# Side-chain preferences of a minibinder against a regulator of ribonuclease activity B domain

The target is a regulator of ribonuclease activity B domain-containing protein from Pseudomonadota: MAILRNGIKHPTMLNESSVVNMNRDYSQFPDDASGDALWHMVQQGDDLSKIRDVEFIVAFPTENEALKFGEILLYNRQKILLCDNPESEAYPYEIAVTVTMSPNYQEITEYENLLLHHASELNGRNDGWACSTEQA

The starting design is a 75-residue minibinder: REFLSRLNYFSIELEPKDSNGRSVFELETKSGKIRYKIIVVSGGIIVKIPRKGLTEEDLEEIEKQVEEFIEKYKQ

Predicted structure:
């Protein structure tokens, strides 16, 4: 892992027991984008047990499709906003869905699957998730 | 249910523009710097905001304006 050399002490003073002593538990942090993101938050000192707003993005080719998706979410009492991403050629219309939770792989992935189930019938795609960091 | 903490009714009116059968209201912050939309949909409203260029203060003002809009719309 070459990147640790920039954030660690002089090479002759590297201590194997102190250098990135966090072992990744792949059952909590599977080897995919969401697992990587959660693991990187832990490596930055985040306490994932702390509840925070997690924002999920679902992107659509047209505004009407985004709004129809938004109607489904409002009927299910979800908190949403609409915005445009003009930099996206294929999917410029985004619904941002905010969920208050402690971020974890299972709930994030299950919610992304639920969002995709409804979005795919409207030509939509999941476009990731984000949240603030919360230090331990 | 989405409720912003406050609303301010500085714009508009409104001519709601019926996009695919929906009422659309264009609003702006007091400074006139930020324009956004409230779109009436089945089951509520969806707020459409710019992707960038909003300060925390702008978001707070928009929240207030939307909350006032919702309160008036319910009447």
């Amino acid at each position: 892992m070459a990147i640790l050399r920039n954030g660690i002490k002089h090479p002759t003073m590297l201590n194997e027991s102190s250098v990135v002593n966090m072992n990744r538990d792949y059952s909590q942090f599977p080897d995919d984008a969401s697992g990587d993101a959660l693991w990187h938050m832990v490596q930055q000192g985040d306490d994932l047990s702390k509840i925070r707003d997690v924002e999920f993005i679902v992107a659509f080719p047209t505004e009407n499709e985004a709004l129809k998706f938004g109607e489904i979410l409002l009927y299910n009492r979800q908190k949403i906003l609409l915005c445009d991403n003009p930099e996206s050629e294929a999917y410029p219309y985004e619904i941002a869905v905010t969920v208050t939770m402690s971020p974890n792989y299972q709930e994030i992935t299950e919610y992304e699957n639920l969002l995709l189930h409804h979005a795919s019938e409207l030509n939509g795609r999941n476009d990731g998730w984000a949240c603030s960091t919360e230090q331990a | 249910r989405e409720f912003l903490s406050r609303l301010n009714y500085f714009s508009i009116e409104l001519e709601p523009k019926d996009s695919n059968g929906r009422s659309v209201f264009e609003l702006e912050t007091k400074s006139g710097k930020i324009r956004y939309k409230i779109i009436v949909v089945s089951g509520g409203i969806i707020v459409k905001i710019p992707r960038k260029g909003l300060t925390e203060e702008d978001l707070e003002e928009i929240e207030k304006q939307v909350e006032e809009f919702i309160e008036k719309y319910k009447q």

The site combines a strand edge with a neighbouring helix. The binder's third strand pairs with the backbone of target L82, while binder I46 rests among target L67, G70, L74 and I80. Acidic target residues, including E63, E71, D84 and E94, surround this hydrophobic patch. All structures and outcomes here come from computation rather than measurement. Each mutant is made from the current lead, the best design so far, and every swap names a binder residue.

1. I49→V shortens a third-strand residue whose backbone pairs with target L82. Scoring the swap suggests better binding, and the mutant becomes the current lead. V49 keeps the pairing and adds packing against target L81, which may explain the gain, although binder R51 now approaches the like-charged target R5.

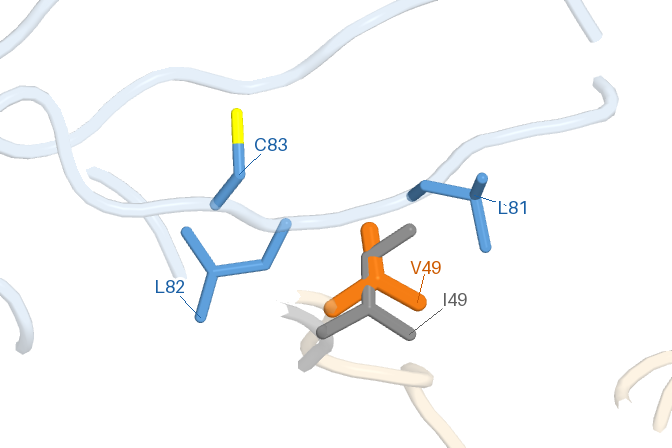
I49→V beside target L81, L82 and C83, with the old side chain gray, the new one orange and target residues blue. Here and below, any dashes link polar atoms that lie close in one sampled model; the discussion ignores those that don't recur across predictions.

2. N8→A alters a first-helix residue without lasting target contact, and S42→P a loop residue that touches and hydrogen-bonds to target E71. Carrying both, the binder is predicted to attach more firmly, and both are kept. The pose shifts, and P42 lies against target E71 while its backbone bonds to Y75. Proline may stiffen the loop and alanine may favor the helix, but their contributions cannot be separated.

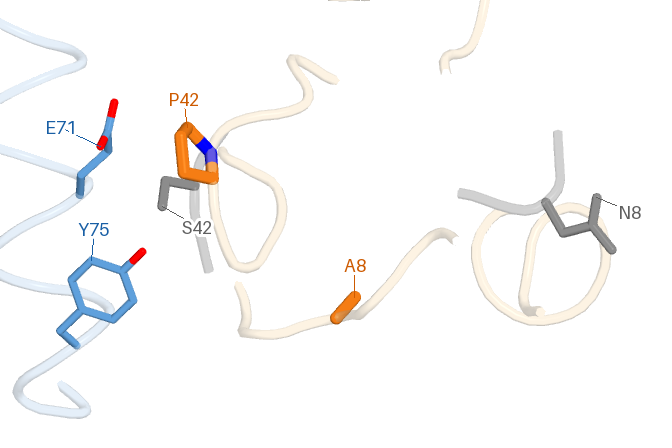
S42→P and N8→A, with target E71 and Y75.

3. L7→Y replaces a first-helix leucine resting on target L74, and L59→F a second-helix leucine grazing target M1. Relative to the current lead, predicted binding deteriorates. In the altered pose, F59 reaches target L81 but Y7 has no stable partner, so the lost leucine contact may outweigh the new one.

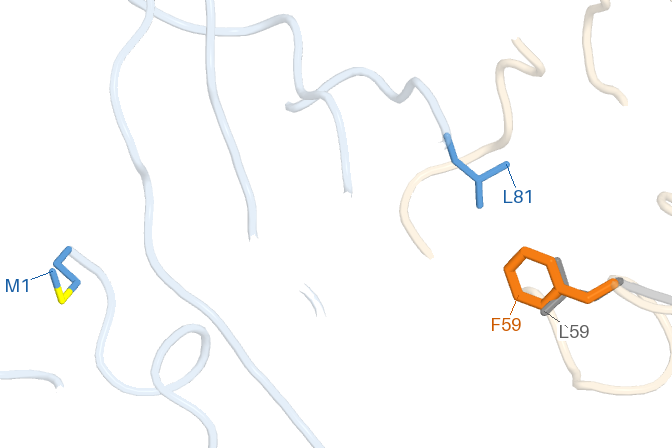
L59→F, with target M1 and L81.

4. I46→W enlarges the residue in the hydrophobic patch, while V49→M replaces the valine against target L81 and L82. What follows in the model is severe impairment of binding. No reliable pose emerges; tryptophan may overfill the patch, though methionine could share the blame.

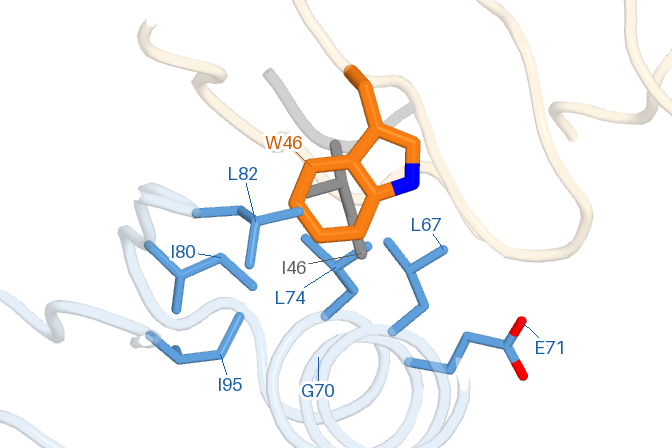
I46→W among target L67, G70, L74, I80 and L82.

5. V41→Y and V49→Y replace strand valines that lean on target E71 and L81, respectively. With these swaps, the modelled binder appears to bind far less tightly. It cannot be placed with confidence, perhaps because aromatic rings crowd the strand pairing.

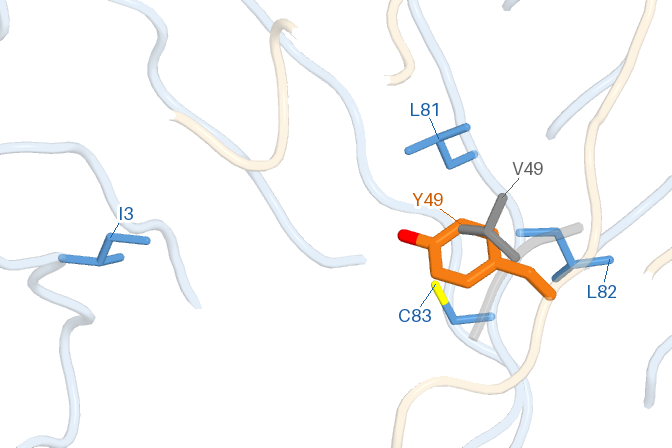
V49→Y, with target I3, L81, L82 and C83.

6. Y9→V changes a first-helix residue with no persistent target partner. Were the binder to take it on, the expected result would be a loss of binding. The pose moves and V9 likewise finds no partner, so the contacts leave the loss unexplained.

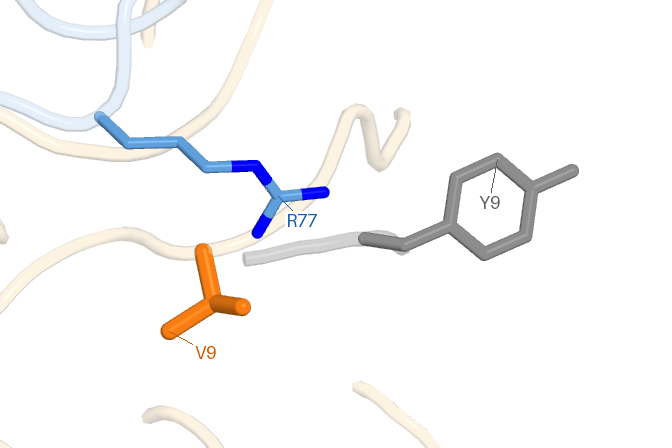
Y9→V near target R77, with the old binder overlaid on the new pose.

7. N20→S shortens a loop residue that only brushes target N64. Scoring suggests essentially unchanged binding, and the current lead stands. S20 makes no lasting contact, implying that the original one matters little.

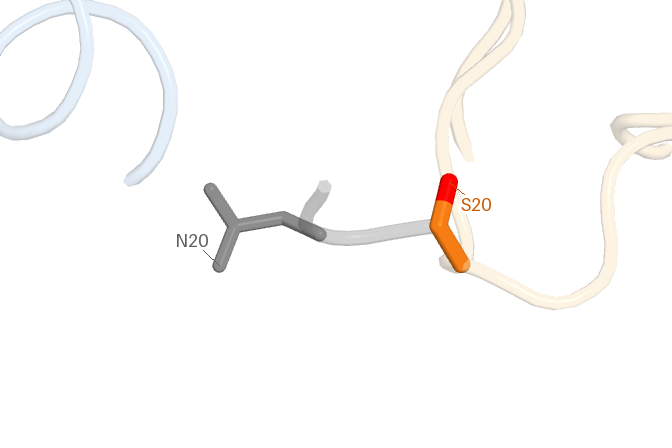
N20→S, with the old binder overlaid on the new pose and no target residue near enough to draw.

8. S5→Y, N20→Q and I46→W come together. Binder S5 touches target I80 and bonds to its backbone, binder N20 skims target N64, and binder I46 occupies the patch. Carrying these swaps, the binder is predicted to attach far less firmly. No dependable pose results; the tryptophan shared with mutant 4 is a plausible cause, though it is not isolated.

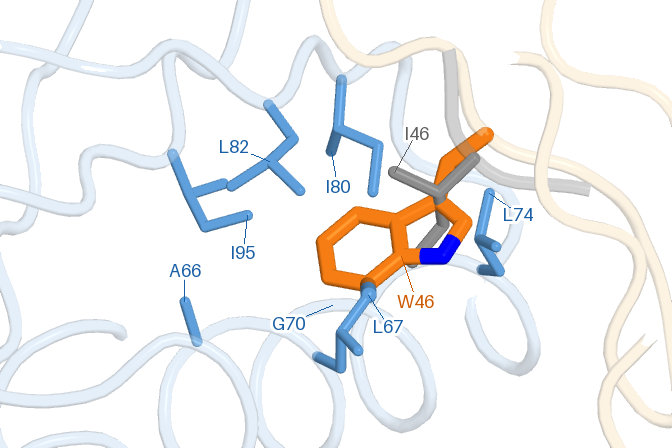
I46→W among target A66, L67, G70, L74 and I80.

9. G21→V alters a loop residue without steady contact, K48→S removes a lysine that lies on target L82 and forms salt bridges with E63 and D84, and L59→V trims the residue grazing target M1. Relative to the current lead, computed binding improves, and all three swaps are carried forward. S48 still touches target L82, and in the shifted pose binder L7 meets target L81 while binder Y9 engages target D53 and K79. This closer involvement of the first helix may underlie the gain, which belongs to the swaps jointly.

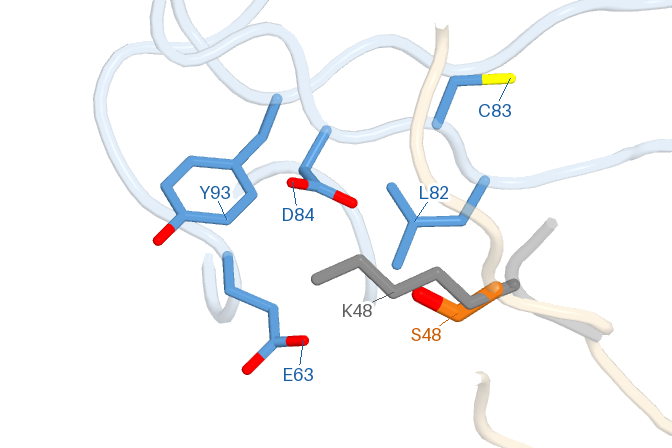
K48→S, with target E63, L82 and D84.

10. I12→L and G43→E change loop residues whose backbones bond to target R77; the isoleucine also rests against target R77 and K79. What follows for predicted binding is no net effect, and neither is kept. E43 lies against target L74 and Y75, possibly offsetting the reduced contacts of binder L12 and S11.

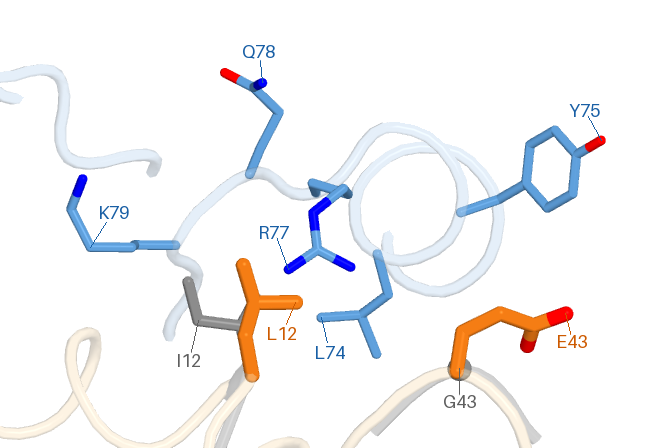
I12→L and G43→E, with target L74, Y75, R77 and K79.

11. A8→V enlarges a helix residue now nestled against target K79 and I80. With valine, the binder appears in the model to bind less tightly. V8 additionally reaches target T98, but binder Y9 and S11 lose hydrogen bonds to target D53 and I80, respectively. The extra bulk probably disturbs how the helix sits.

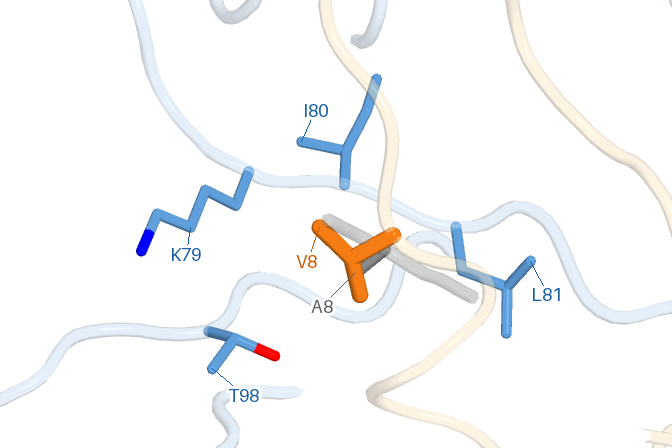
A8→V, with target K79, I80 and T98.

12. V49→I restores isoleucine where valine touches target L81 and pairs with the backbone of L82 and D84. Were the binder to adopt it, no appreciable change in binding would be expected, so valine stays. I49 keeps these contacts and adds target C83. Both β-branched residues reach target L81 in this pose, which may be why valine's earlier advantage disappears.

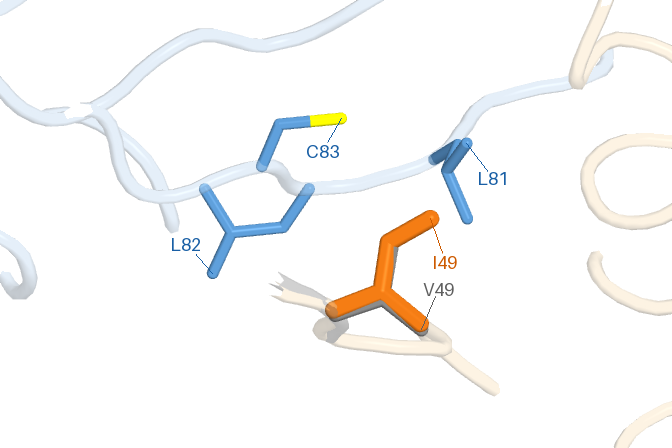
V49→I beside target L81, L82 and C83.

13. S11→W removes a serine bonded to the backbone of target Q78 and I80, I12→Y replaces the residue against target R77 and K79, and V49→L alters the one on target L81. Scoring the three suggests much poorer binding. W11 meets only target R77, Y12 disengages, and L49 keeps its backbone pairing but loses target L81. Both the helix and the strand seem to fit less well.

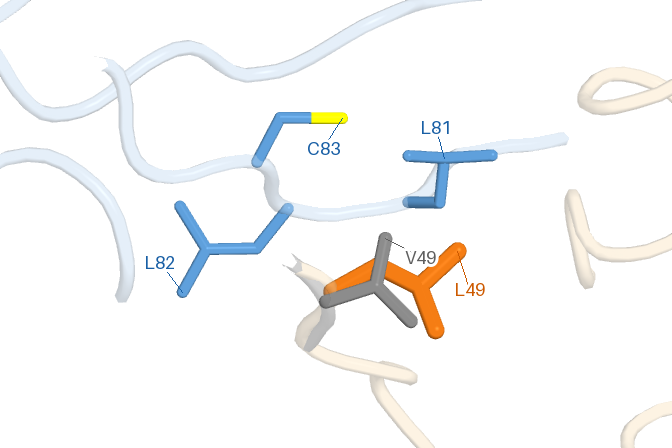
V49→L beside target L81, L82 and C83.

14. S5→K changes a serine now skimming target E55 and T98. R22→Y and I39→F replace residues against target L67, the arginine also bonding to target N64 and E71. Carrying all three, the binder is predicted to attach about as firmly, and the current lead remains. K5 reaches target D53, Y22 hydrogen-bonds to target E71, and F39 covers target E63 and L67, apparently an even exchange.

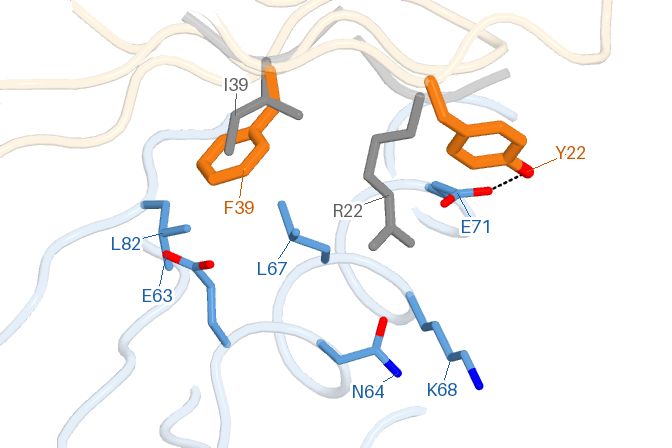
R22→Y and I39→F, with target E63, N64, L67 and E71.

15. P50→R replaces a third-strand proline in marginal contact with target D84. Relative to the current lead, modelled binding is much the same, and proline stays. R50 lies against target D84 and bonds to it through the backbone, but forms no salt bridge, so its charge seems to add little.

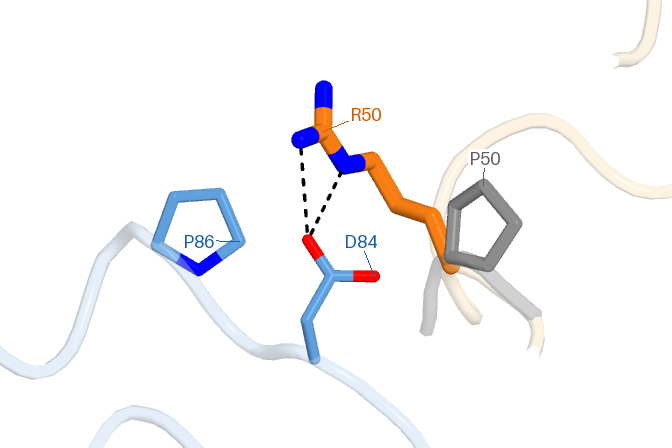
P50→R, with target D84 and P86.

16. The binder is changed by S48→R, where serine touches target L82. The predicted consequence is no net effect on binding, and the swap is dropped. R48 recovers the salt bridges to target E63 and D84 that lysine made. Such pairs may only just repay the cost of shedding water and fixing a flexible side chain.

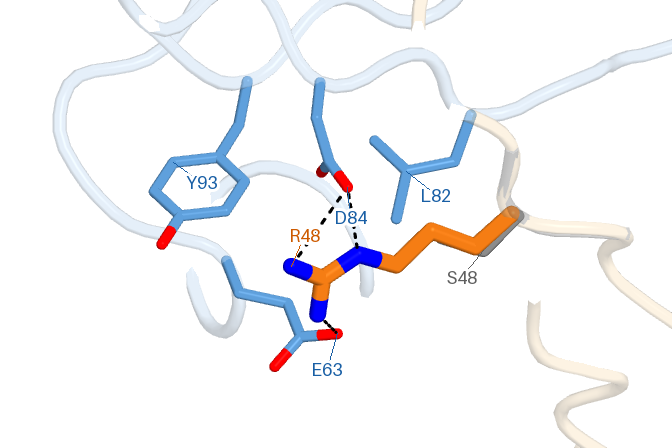
S48→R, with target E63, L82 and D84.

17. S11→L removes the hydroxyl bonded to target Q78 and I80, I45→G strips a strand residue grazing target L74, and R51→F replaces a loop arginine salt-bridged to target E94. With these swaps, the modelled binder appears to bind much less tightly. L11 and G45 merely brush target L74, while F51 keeps its backbone bond to target D84 but loses E94. Lost polar contacts and a more flexible strand could each contribute.

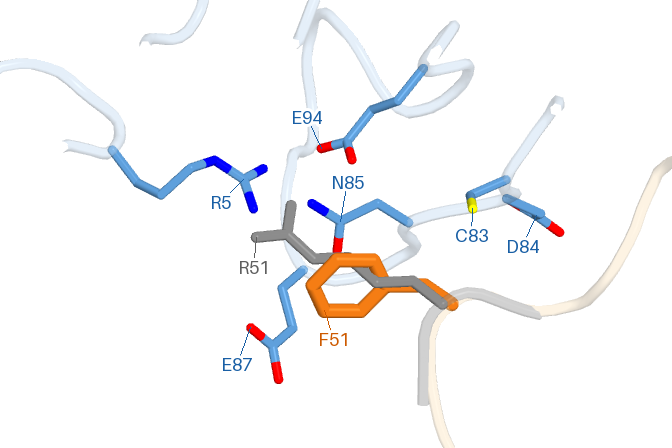
R51→F, with target D84, N85, E87 and E94.

18. P50→K replaces the proline at the fringe of target D84. Were the binder to take it on, the computed result would be a loss of binding. Unlike arginine, K50 hardly engages target D84, and binder Y9 and S11 lose bonds to target D53 and Q78 as other helix contacts form. That rearrangement may be responsible, though the contacts do not show why lysine causes it.

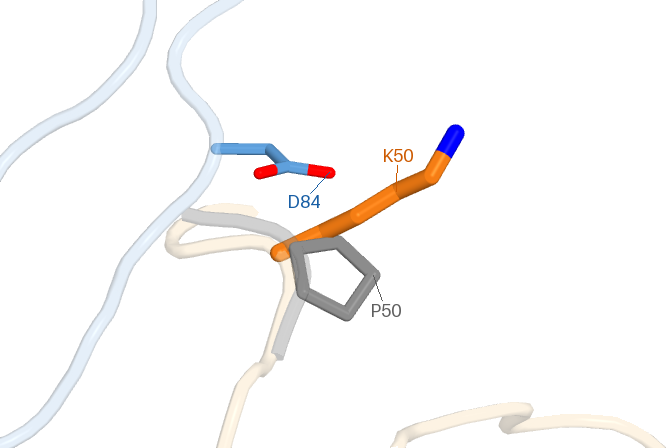
P50→K beside target D84.

19. Y9→V removes the tyrosine now engaging target D53 and K79, and V47→I enlarges a strand residue that touches target L81 and pairs with L82. Scoring the pair suggests about the same binding, and neither is retained. I47 preserves the strand contacts, while V9 only grazes target K79. The contrast with mutant 6 could reflect the different pose or compensation by isoleucine.

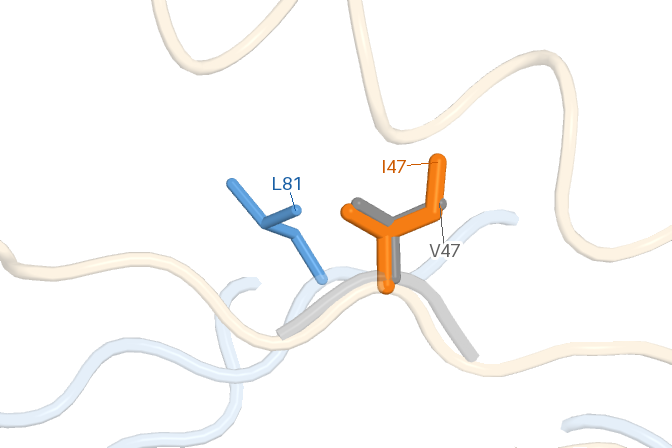
V47→I beside target L81.

The best design overall is mutant 9, which carries N8→A, G21→V, S42→P, K48→S, I49→V and L59→V. Its interface is confidently modelled, and it is predicted to bind far better than the start. Its sequence is: REFLSRLAYFSIELEPKDSNVRSVFELETKSGKIRYKIIVVPGGIIVSVPRKGLTEEDVEEIEKQVEEFIEKYKQ

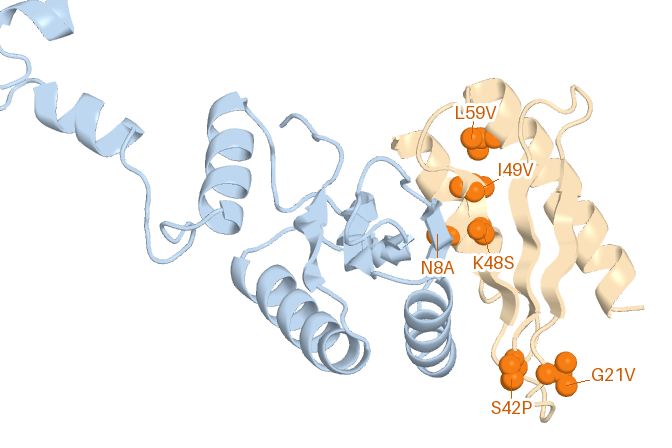
The final complex, with the target pale blue, the binder pale orange and side chains that differ from the start as orange spheres.

The predictions favor a binder whose positions 47, 49 and 51 pair with the backbone of target L82 and D84. Valine or isoleucine suits binder positions 47 and 49, against target L81, and isoleucine at 46 fits the hydrophobic patch. Along the binder's first helix, the favored arrangement has leucine at 7, a small alanine at 8, and serine at 11 bonding to the target backbone.

At the rim, binder R22, K37, R51 and K52 complement target E71, E63, E94 and E87, although salt bridges from position 48 bring no predicted gain. The predictions disfavor valine at binder position 8 and lysine at 50. The largest predicted losses accompany tryptophan at 46, methionine, leucine or tyrosine at 49, or a large hydrophobic residue at 11, though each of these occurs only alongside other swaps.